# Tuning a helical minibinder against a DMSO reductase subunit

The surface this binder covers is a patch of short helices and adjoining loops, where small side chains and exposed backbone sit beside lysines and an arginine. It belongs to chain B of anaerobic dimethyl sulfoxide reductase from Bacillota.

Target sequence: MSKQVGFYYNQNYCIGCQACETACKVKNKLAPGIRWRIVDHFETKANGRQVDRYLSRACMHCEKPACVRVCPVKAFSKRPADGIVIQNHEKCVGCRACVYACPYKAIAFSQREIKASKCDLCLDNRQQGEAPACVRGCPLQVLQAGELNRMDKAGATGDCPGFSRNATGPAMRFAPEKRAGS

Starting minibinder, 65 residues: MEEEELRELEELVRKVKKKLREKGDEDADERVRKTMKYFLKYFEKYYSPGFIKKAERMIKRLLKE

Backbone model:
Amino acid sequence: MSKQVGFYYNQNYCIGCQACETACKVKNKLAPGIRWRIVDHFETKANGRQVDRYLSRACMHCEKPACVRVCPVKAFSKRPADGIVIQNHEKCVGCRACVYACPYKAIAFSQREIKASKCDLCLDNRQQGEAPACVRGCPLQVLQAGELNRMDKAGATGDCPGFSRNATGPAMRFAPEKRAGS
Amino acid sequence: MEEEELRELEELVRKVKKKLREKGDEDADERVRKTMKYFLKYFEKYYSPGFIKKAERMIKRLLKE
Repeated sequence: MSKQVGFYYNQNYCIGCQACETACKVKNKLAPGIRWRIVDHFETKANGRQVDRYLSRACMHCEKPACVRVCPVKAFSKRPADGIVIQNHEKCVGCRACVYACPYKAIAFSQREIKASKCDLCLDNRQQGEAPACVRGCPLQVLQAGELNRMDKAGATGDCPGFSRNATGPAMRFAPEKRAGS
Repeated sequence: MEEEELRELEELVRKVKKKLREKGDEDADERVRKTMKYFLKYFEKYYSPGFIKKAERMIKRLLKE
């Protein structure tokens, strides 16, 4: 059985405040303009009404990561133990292949360093039994991280409004959508 | 500098409080306080003790308003 780790997101209660982005920036010392976690805002239609929705997203730590496949210097690897995709930043030569190949646009590129970077699921926190910064920084606790199998057993889904799965096999799960009253 | 970072943090606290109150969350101030306590724990090793003190006072002031 896969021990794949990933994120759980409850879109039903996200208010779009972007505290998760700030937590990620501070913990990872991200330079201005570099974003690993991004909150998208969009509208959907439910029962003839426009409904504001948000999607907090980062690297999906995919089953078959495009970034690993395309990197000419093999800076990315997928960890066998937990499936977390990591990048050896020092190997990066700035070719941008991973930026263009990632179907989730989860890889940031620094013009100053001329290097790519992305979410590492706060692996150092995890190795010390601590939650990722984005999880701890959410005021409504709509983000969690953990084993996908446990999320699936608890009834998590593989999609939500604004999210498109693809063949890379994203390690992302969602709370079931709550329907507006009808 | 740390002054700009403190202003950005204050703006975040105000935004979270506003959005929680707009959703009718009667526990908004306590939820903000808990979240910012965890934020400051992460900041502790990245900032000076002076920044942490200023941030704590700012949060306390904002949650009394």

The binder's first helix lies along target residues Ile15 to Lys25. Its second runs from the target's Pro139 and Leu140, past Gly137, toward Val26, Lys27 and Lys29. Every structure and every effect on binding described here is computed, not measured. Each step mutates the best design so far, called the parent.

## Step 1: p.Lys15Arg/p.Phe39Ile

This pair is expected to enhance affinity greatly and becomes the parent. Binder Arg15 keeps the lysine's contact with target Cys17 but hydrogen-bonds to that residue's backbone instead of to Gln18. Ile39 retains the phenylalanine's contacts with target Thr22 and Ala23, giving up Ala19 and Gly137.

Binder Thr35 now bonds to the Gly137 backbone, while Tyr38 reaches Gly137 and Tyr42 reaches Val26. Removing the ring may let the helix settle, though neither mutation can be credited alone.

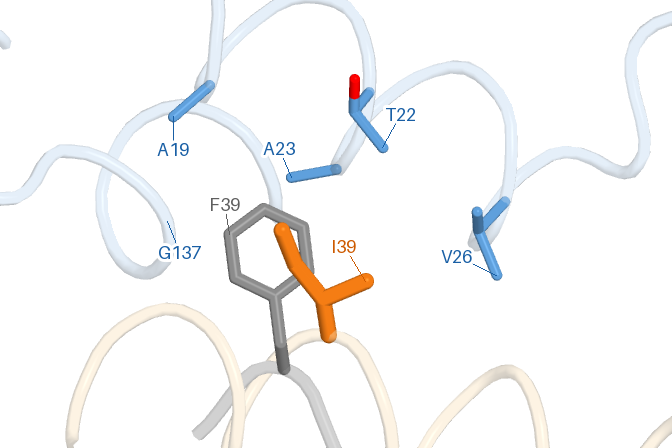
Close-up of p.Phe39Ile near Ala19, Thr22, Ala23 and Gly137, with the old side chain gray, the new one orange and target residues blue. Throughout, dashed lines are the polar contacts of just the one model drawn; a bond that most other predictions lack is treated as absent in the text.

## Step 2: p.Thr35Ser

Predicted affinity is higher, and the mutation is kept. Binder Ser35 preserves the threonine's hydrogen bond to the target's Gly137 backbone and also rests against Pro139, although Ile39 loses touch with Thr22. Serine offers the same hydroxyl without the methyl group, which probably suits a close approach to the loop.

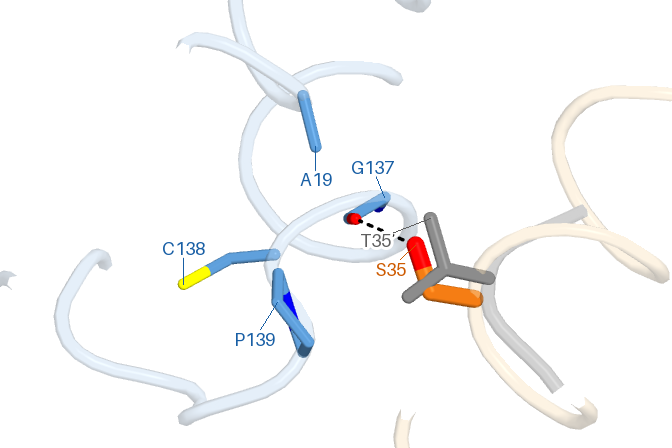
p.Thr35Ser beside target Gly137, Cys138 and Pro139.

## Step 3: p.Leu12Phe/p.Tyr38Leu/p.Phe43Ile

This combination is predicted to be severely damaging and is dropped. In the parent, Leu12 sits on target Ala19 and Thr22, Tyr38 covers Ala133, Arg136 and Gly137, and Phe43 meets Val26. The mutant cannot be placed reliably on the target, so there are no new contacts to interpret and no way to single out a culprit.

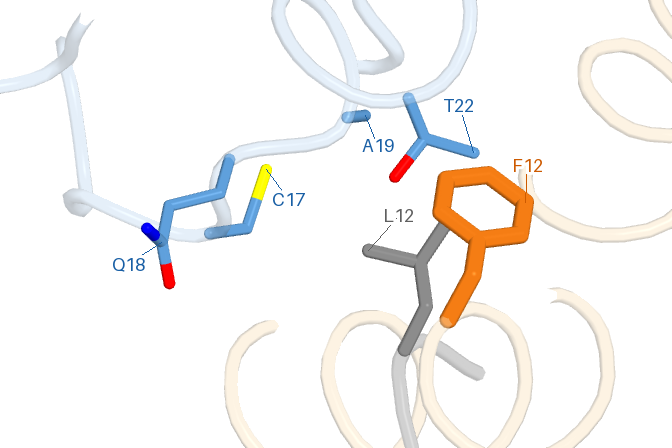
p.Leu12Phe with target Cys17, Gln18, Ala19 and Thr22.

## Step 4: p.Lys19Leu/p.Tyr42Asp

The pair is predicted to be tolerated, with no clear gain, so the parent stays. Binder Leu19 still touches target Ile15 and Cys17, but loses the lysine's Gly16 contact and its hydrogen bonds to the Ile15 backbone and Tyr54. Asp42 stays against Val26 and Lys27, trading the tyrosine's Ala133 contact and Asn125 hydrogen bond for a salt bridge with Arg136.

The binder's Glu5 also parts from target Lys25, and Arg15 no longer packs against Cys17. Gains and losses may cancel.

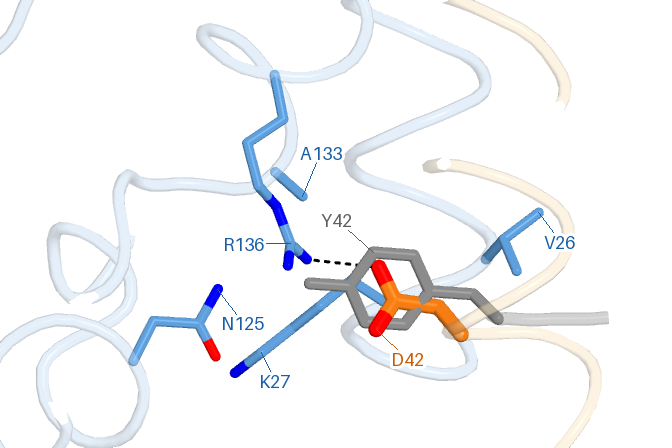
p.Tyr42Asp among target Val26, Lys27, Asn125, Ala133 and Arg136.

## Step 5: p.Ile59Thr

Predicted affinity is much lower, and the mutation is rejected. Position 59, in the binder's third helix, makes no lasting target contact with either side chain. Binder Ile39 regains Thr22 and Glu5 loses Lys25, which hardly explains the drop. A smaller, polar residue might weaken the packing between the binder's own helices.

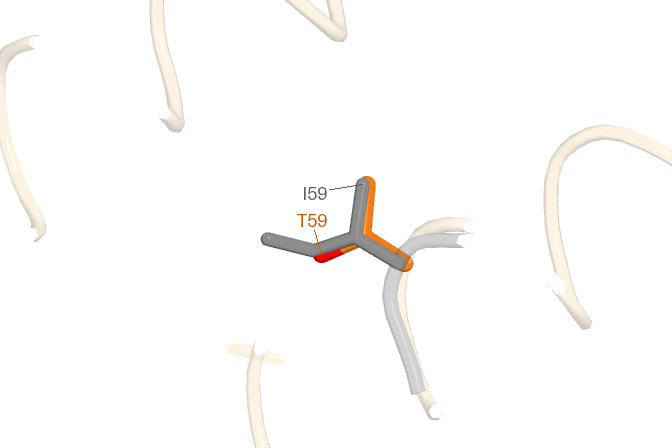
p.Ile59Thr, with no target residue close enough to be drawn.

## Step 6: p.Arg31Met

The mutant is expected to be a far weaker binder and is set aside. Binder Met31 lies against target Pro139 and Leu140 just as the arginine does, so the contacts leave the result unexplained. Methionine supplies a similar flexible chain, but the arginine's charged, hydrogen-bonding tip may matter near the loop's backbone.

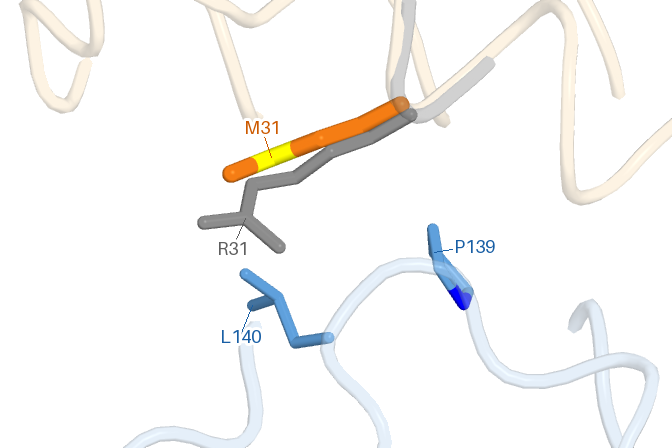
p.Arg31Met against target Pro139 and Leu140.

## Step 7: p.Phe43Trp

Tryptophan is expected to reduce affinity sharply, so the parent keeps Phe43. The larger ring finds no partner beyond target Val26, which phenylalanine already touches. Elsewhere, binder Ile39 picks up Thr22 and Glu5 loses its salt bridge to Lys25. The added bulk may be hard to accommodate here.

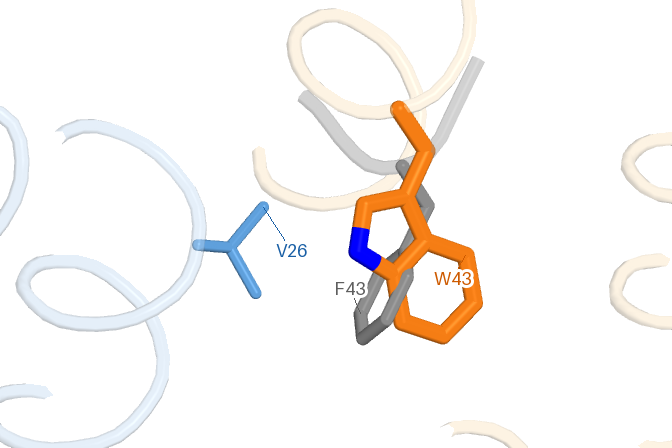
p.Phe43Trp next to target Val26.

## Step 8: p.Glu5Leu/p.Leu12Met/p.Tyr38Arg

Predicted affinity falls steeply, and none of these mutations is kept. Binder Leu5 exchanges the salt bridge to target Lys25 for contact with Val26, while Met12 keeps the leucine's partners, Ala19 and Thr22. Arg38 replaces the tyrosine's packing on Ala133, Arg136 and Gly137 with hydrogen bonds to the backbone of Arg136 and Cys138.

The whole binder shifts. Its first helix gains contacts through Glu8 and Leu9, but in the second, Arg31 leaves Pro139, Tyr42 leaves Val26 and Tyr46 stops packing on Lys29. That loosening may outweigh the new bonds.

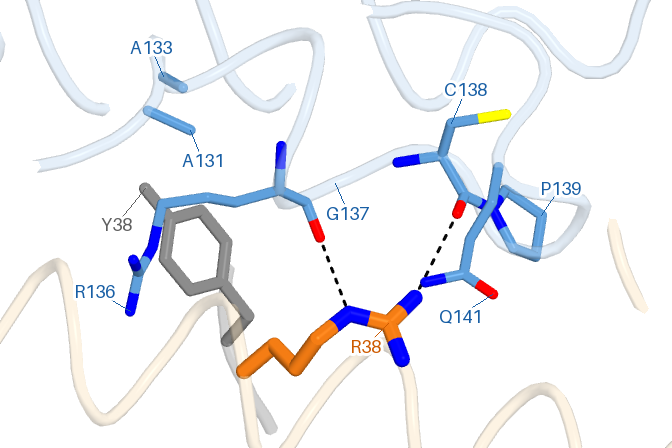
p.Tyr38Arg near target Ala133, Arg136, Gly137 and Cys138.

## Step 9: p.Phe43Ala

Alanine is predicted to be advantageous and joins the parent. Binder Ala43 only grazes target Val26, but Ile39 now takes over the ring's contact with it. Given the tryptophan result, less bulk at position 43 seems to allow a better fit. The salt bridge from binder Glu5 to Lys25 disappears here too, suggesting it is dispensable.

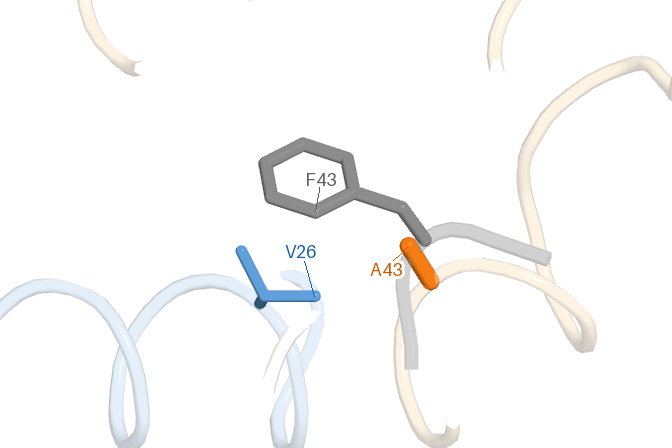
p.Phe43Ala next to target Val26.

## Step 10: p.Glu4Ala

Predicted affinity is essentially unchanged, and the parent stands. Neither glutamate nor alanine at this position, near the binder's N-terminus, steadily touches the target. Both residues are comfortable in a helix, so little seems to be at stake.

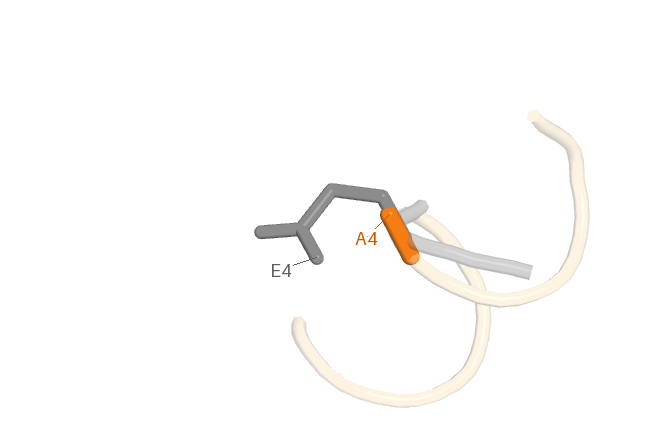
p.Glu4Ala, with no target residue near enough to show.

## Step 11: p.Glu8Asp/p.Leu12Ala

These shorter side chains are predicted to be tolerated, but bring no gain and are not adopted. Binder Asp8 loses the glutamate's salt bridge to target Lys25, and Ala12 keeps Thr22 while letting go of Ala19.

Binder Val16 moves from Pro139 to Ala19, Arg15 gains a hydrogen bond and packing with Gln18, and Lys19 loses both Gly16 and its bond to the Ile15 backbone. The first helix appears able to compensate by rearranging its contacts.

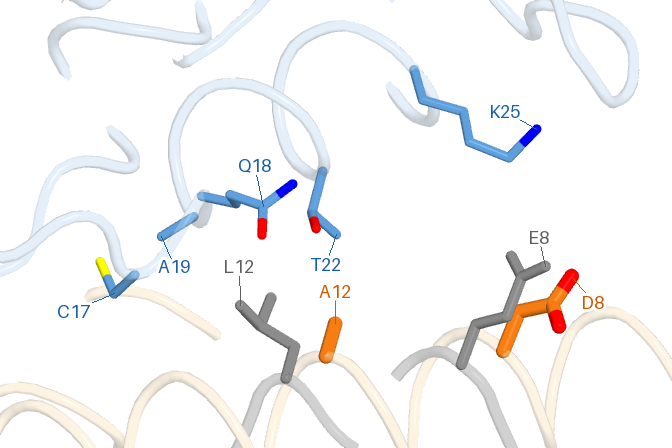
p.Leu12Ala and p.Glu8Asp with target Gln18, Ala19, Thr22 and Lys25.

## Step 12: p.Glu8Gln/p.Lys23Gln/p.Tyr42Met

This variant is expected to be a much weaker binder and is discarded. Binder Gln8 cannot form the salt bridge to target Lys25, and position 23 stays marginal, only brushing Ile15. Met42 keeps Lys27 and Ala133 and adds Ala23, but loses the tyrosine's hydrogen bond to Asn125.

Binder Tyr38 gains Ala133 and Gly137, yet Ile39 leaves Val26 and Tyr46 loses its bond to the Lys27 backbone. Since step 11 tolerates losing the same salt bridge, these second-helix losses are plausible suspects.

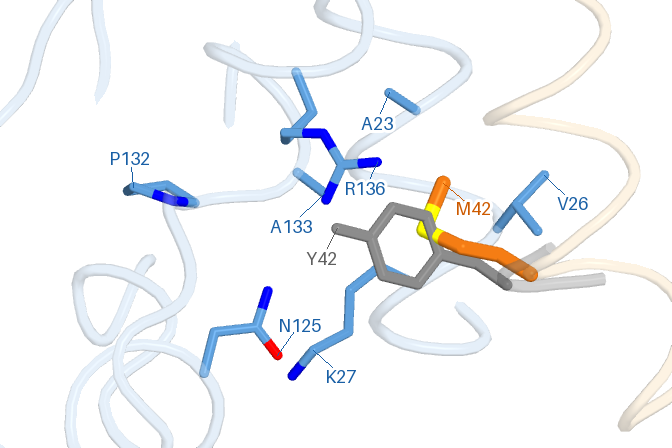
p.Tyr42Met among target Ala23, Lys27, Asn125 and Ala133.

## Step 13: p.Ser35Gln

Glutamine is predicted to be highly damaging, so Ser35 stays. Binder Gln35 still hydrogen-bonds to the target's Gly137 backbone, but neither it nor Arg31 now packs against Pro139. The longer side chain probably holds the helix off the loop, consistent with serine also outperforming threonine.

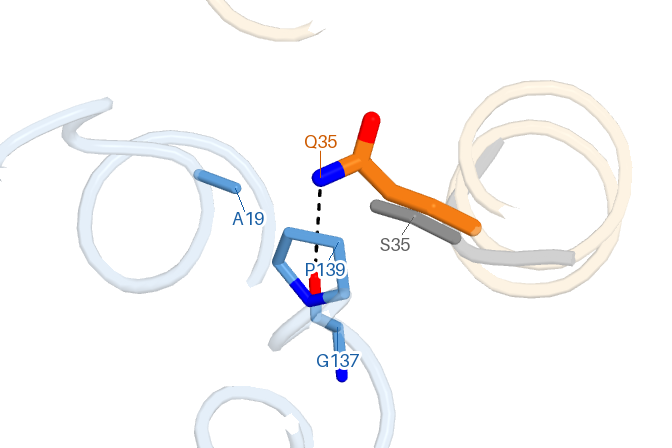
p.Ser35Gln beside target Ala19, Gly137 and Pro139.

## Step 14: p.Leu20Val/p.Tyr42Gln

The pair is expected to reduce affinity substantially and is not carried forward. Binder Val20 keeps target Ile15 but touches Pro139 in place of Leu140. Gln42 merely skims Val26 and Lys27, losing the tyrosine's packing on Lys27 and Ala133 and its bond to Asn125.

New contacts from binder Arg15 to Gln18 and Tyr38 to Ala133 apparently do not compensate. Either mutation could be responsible.

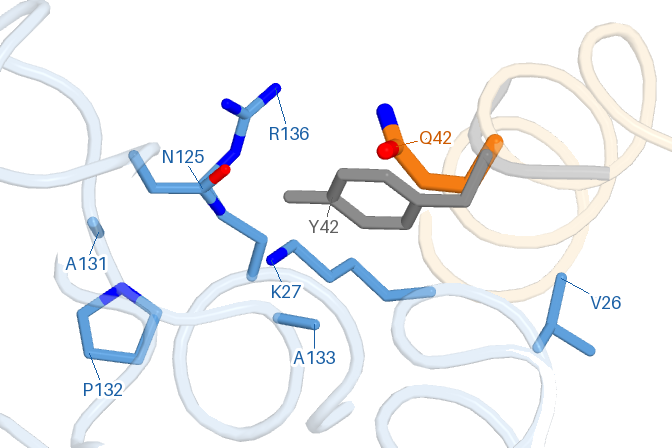
p.Tyr42Gln near target Val26, Lys27, Asn125 and Ala133.

## Step 15: p.Arg21Lys/p.Tyr46Phe

Predicted affinity stays about level, leaving the parent in place. Binder position 21 has no persistent target contact with either residue. Phe46 retains the tyrosine's packing on target Lys29 but, lacking a hydroxyl, loses the bond to the Lys27 backbone. That bond alone therefore seems unlikely to explain step 12.

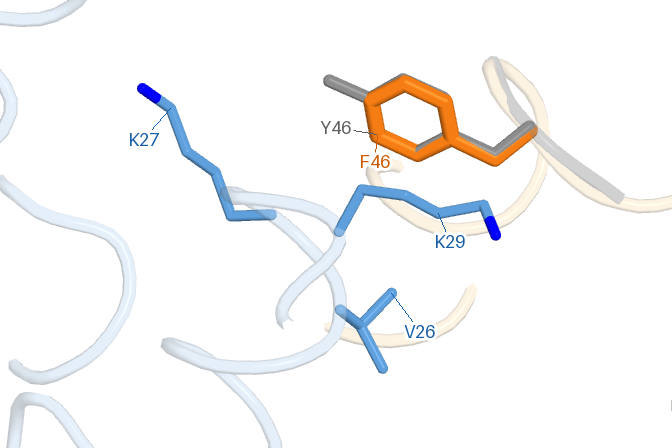
p.Tyr46Phe with target Val26, Lys27 and Lys29.

## Step 16: p.Val16Met/p.Lys34Arg/p.Tyr42Asp

Together these are expected to enhance affinity, and all are kept. Binder Met16 extends the valine's contacts with target Cys17 and Pro139 to include Ala19. Arg34 lightly brushes Arg136, Cys138 and Gln141, where lysine has no steady contact.

Asp42 packs only against Lys27, giving up Ala133 and Asn125, and the Arg136 salt bridge of step 4 is absent. Its negative charge may still suit these basic surroundings, but no mutation here is tested alone.

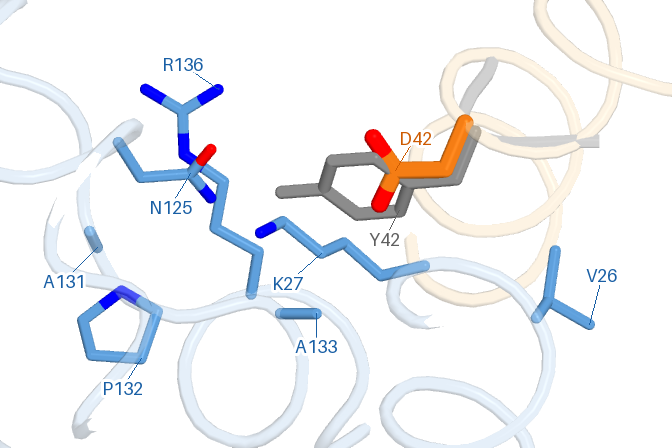
p.Tyr42Asp among target Lys27, Asn125, Ala133 and Arg136.

## What this target wants

The best design comes from step 16 and carries p.Lys15Arg/p.Val16Met/p.Lys34Arg/p.Thr35Ser/p.Phe39Ile/p.Tyr42Asp/p.Phe43Ala. Its interface is modelled with confidence, and its predicted affinity is far higher than at the start.

Final sequence: MEEEELRELEELVRRMKKKLREKGDEDADERVRRSMKYILKDAEKYYSPGFIKKAERMIKRLLKE

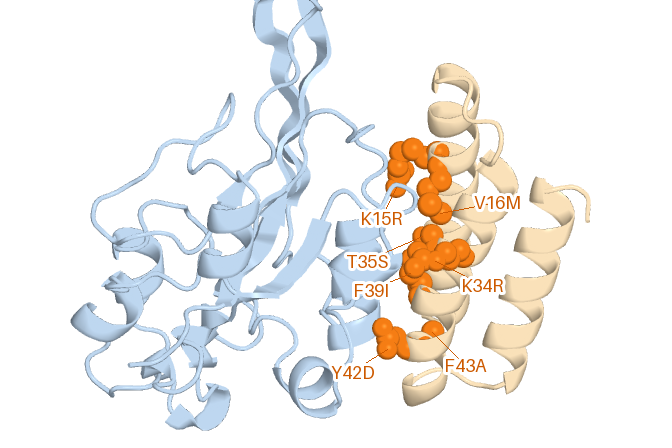
The final complex, with the target pale blue, the binder pale orange and side chains that differ from the start as orange spheres.

The predictions favor a close fit with hydrogen bonds to the target's exposed backbone. On the binder's first helix, Arg15 and Lys19 bond to target Cys17 and Ile15, while hydrophobic Met16 and Leu20 bridge those residues to Pro139 and Leu140. Positions 8 and 12 appear more forgiving.

On the second helix, they favor arginine at 31 against target Pro139, a small hydroxyl at 35 for Gly137, and aliphatic Ile39 over Ala23 and Val26, with alanine at 43 leaving room. Binder Tyr38 rests on Arg136, and an aromatic ring at 46 covers Lys29. Tyrosine or aspartate can serve at 42, whereas methionine and glutamine there appear only in variants predicted to be much weaker.

The predictions argue against extra bulk at binder positions 35 and 43, methionine in place of Arg31, and threonine in place of Ile59, even though that residue lies outside the interface.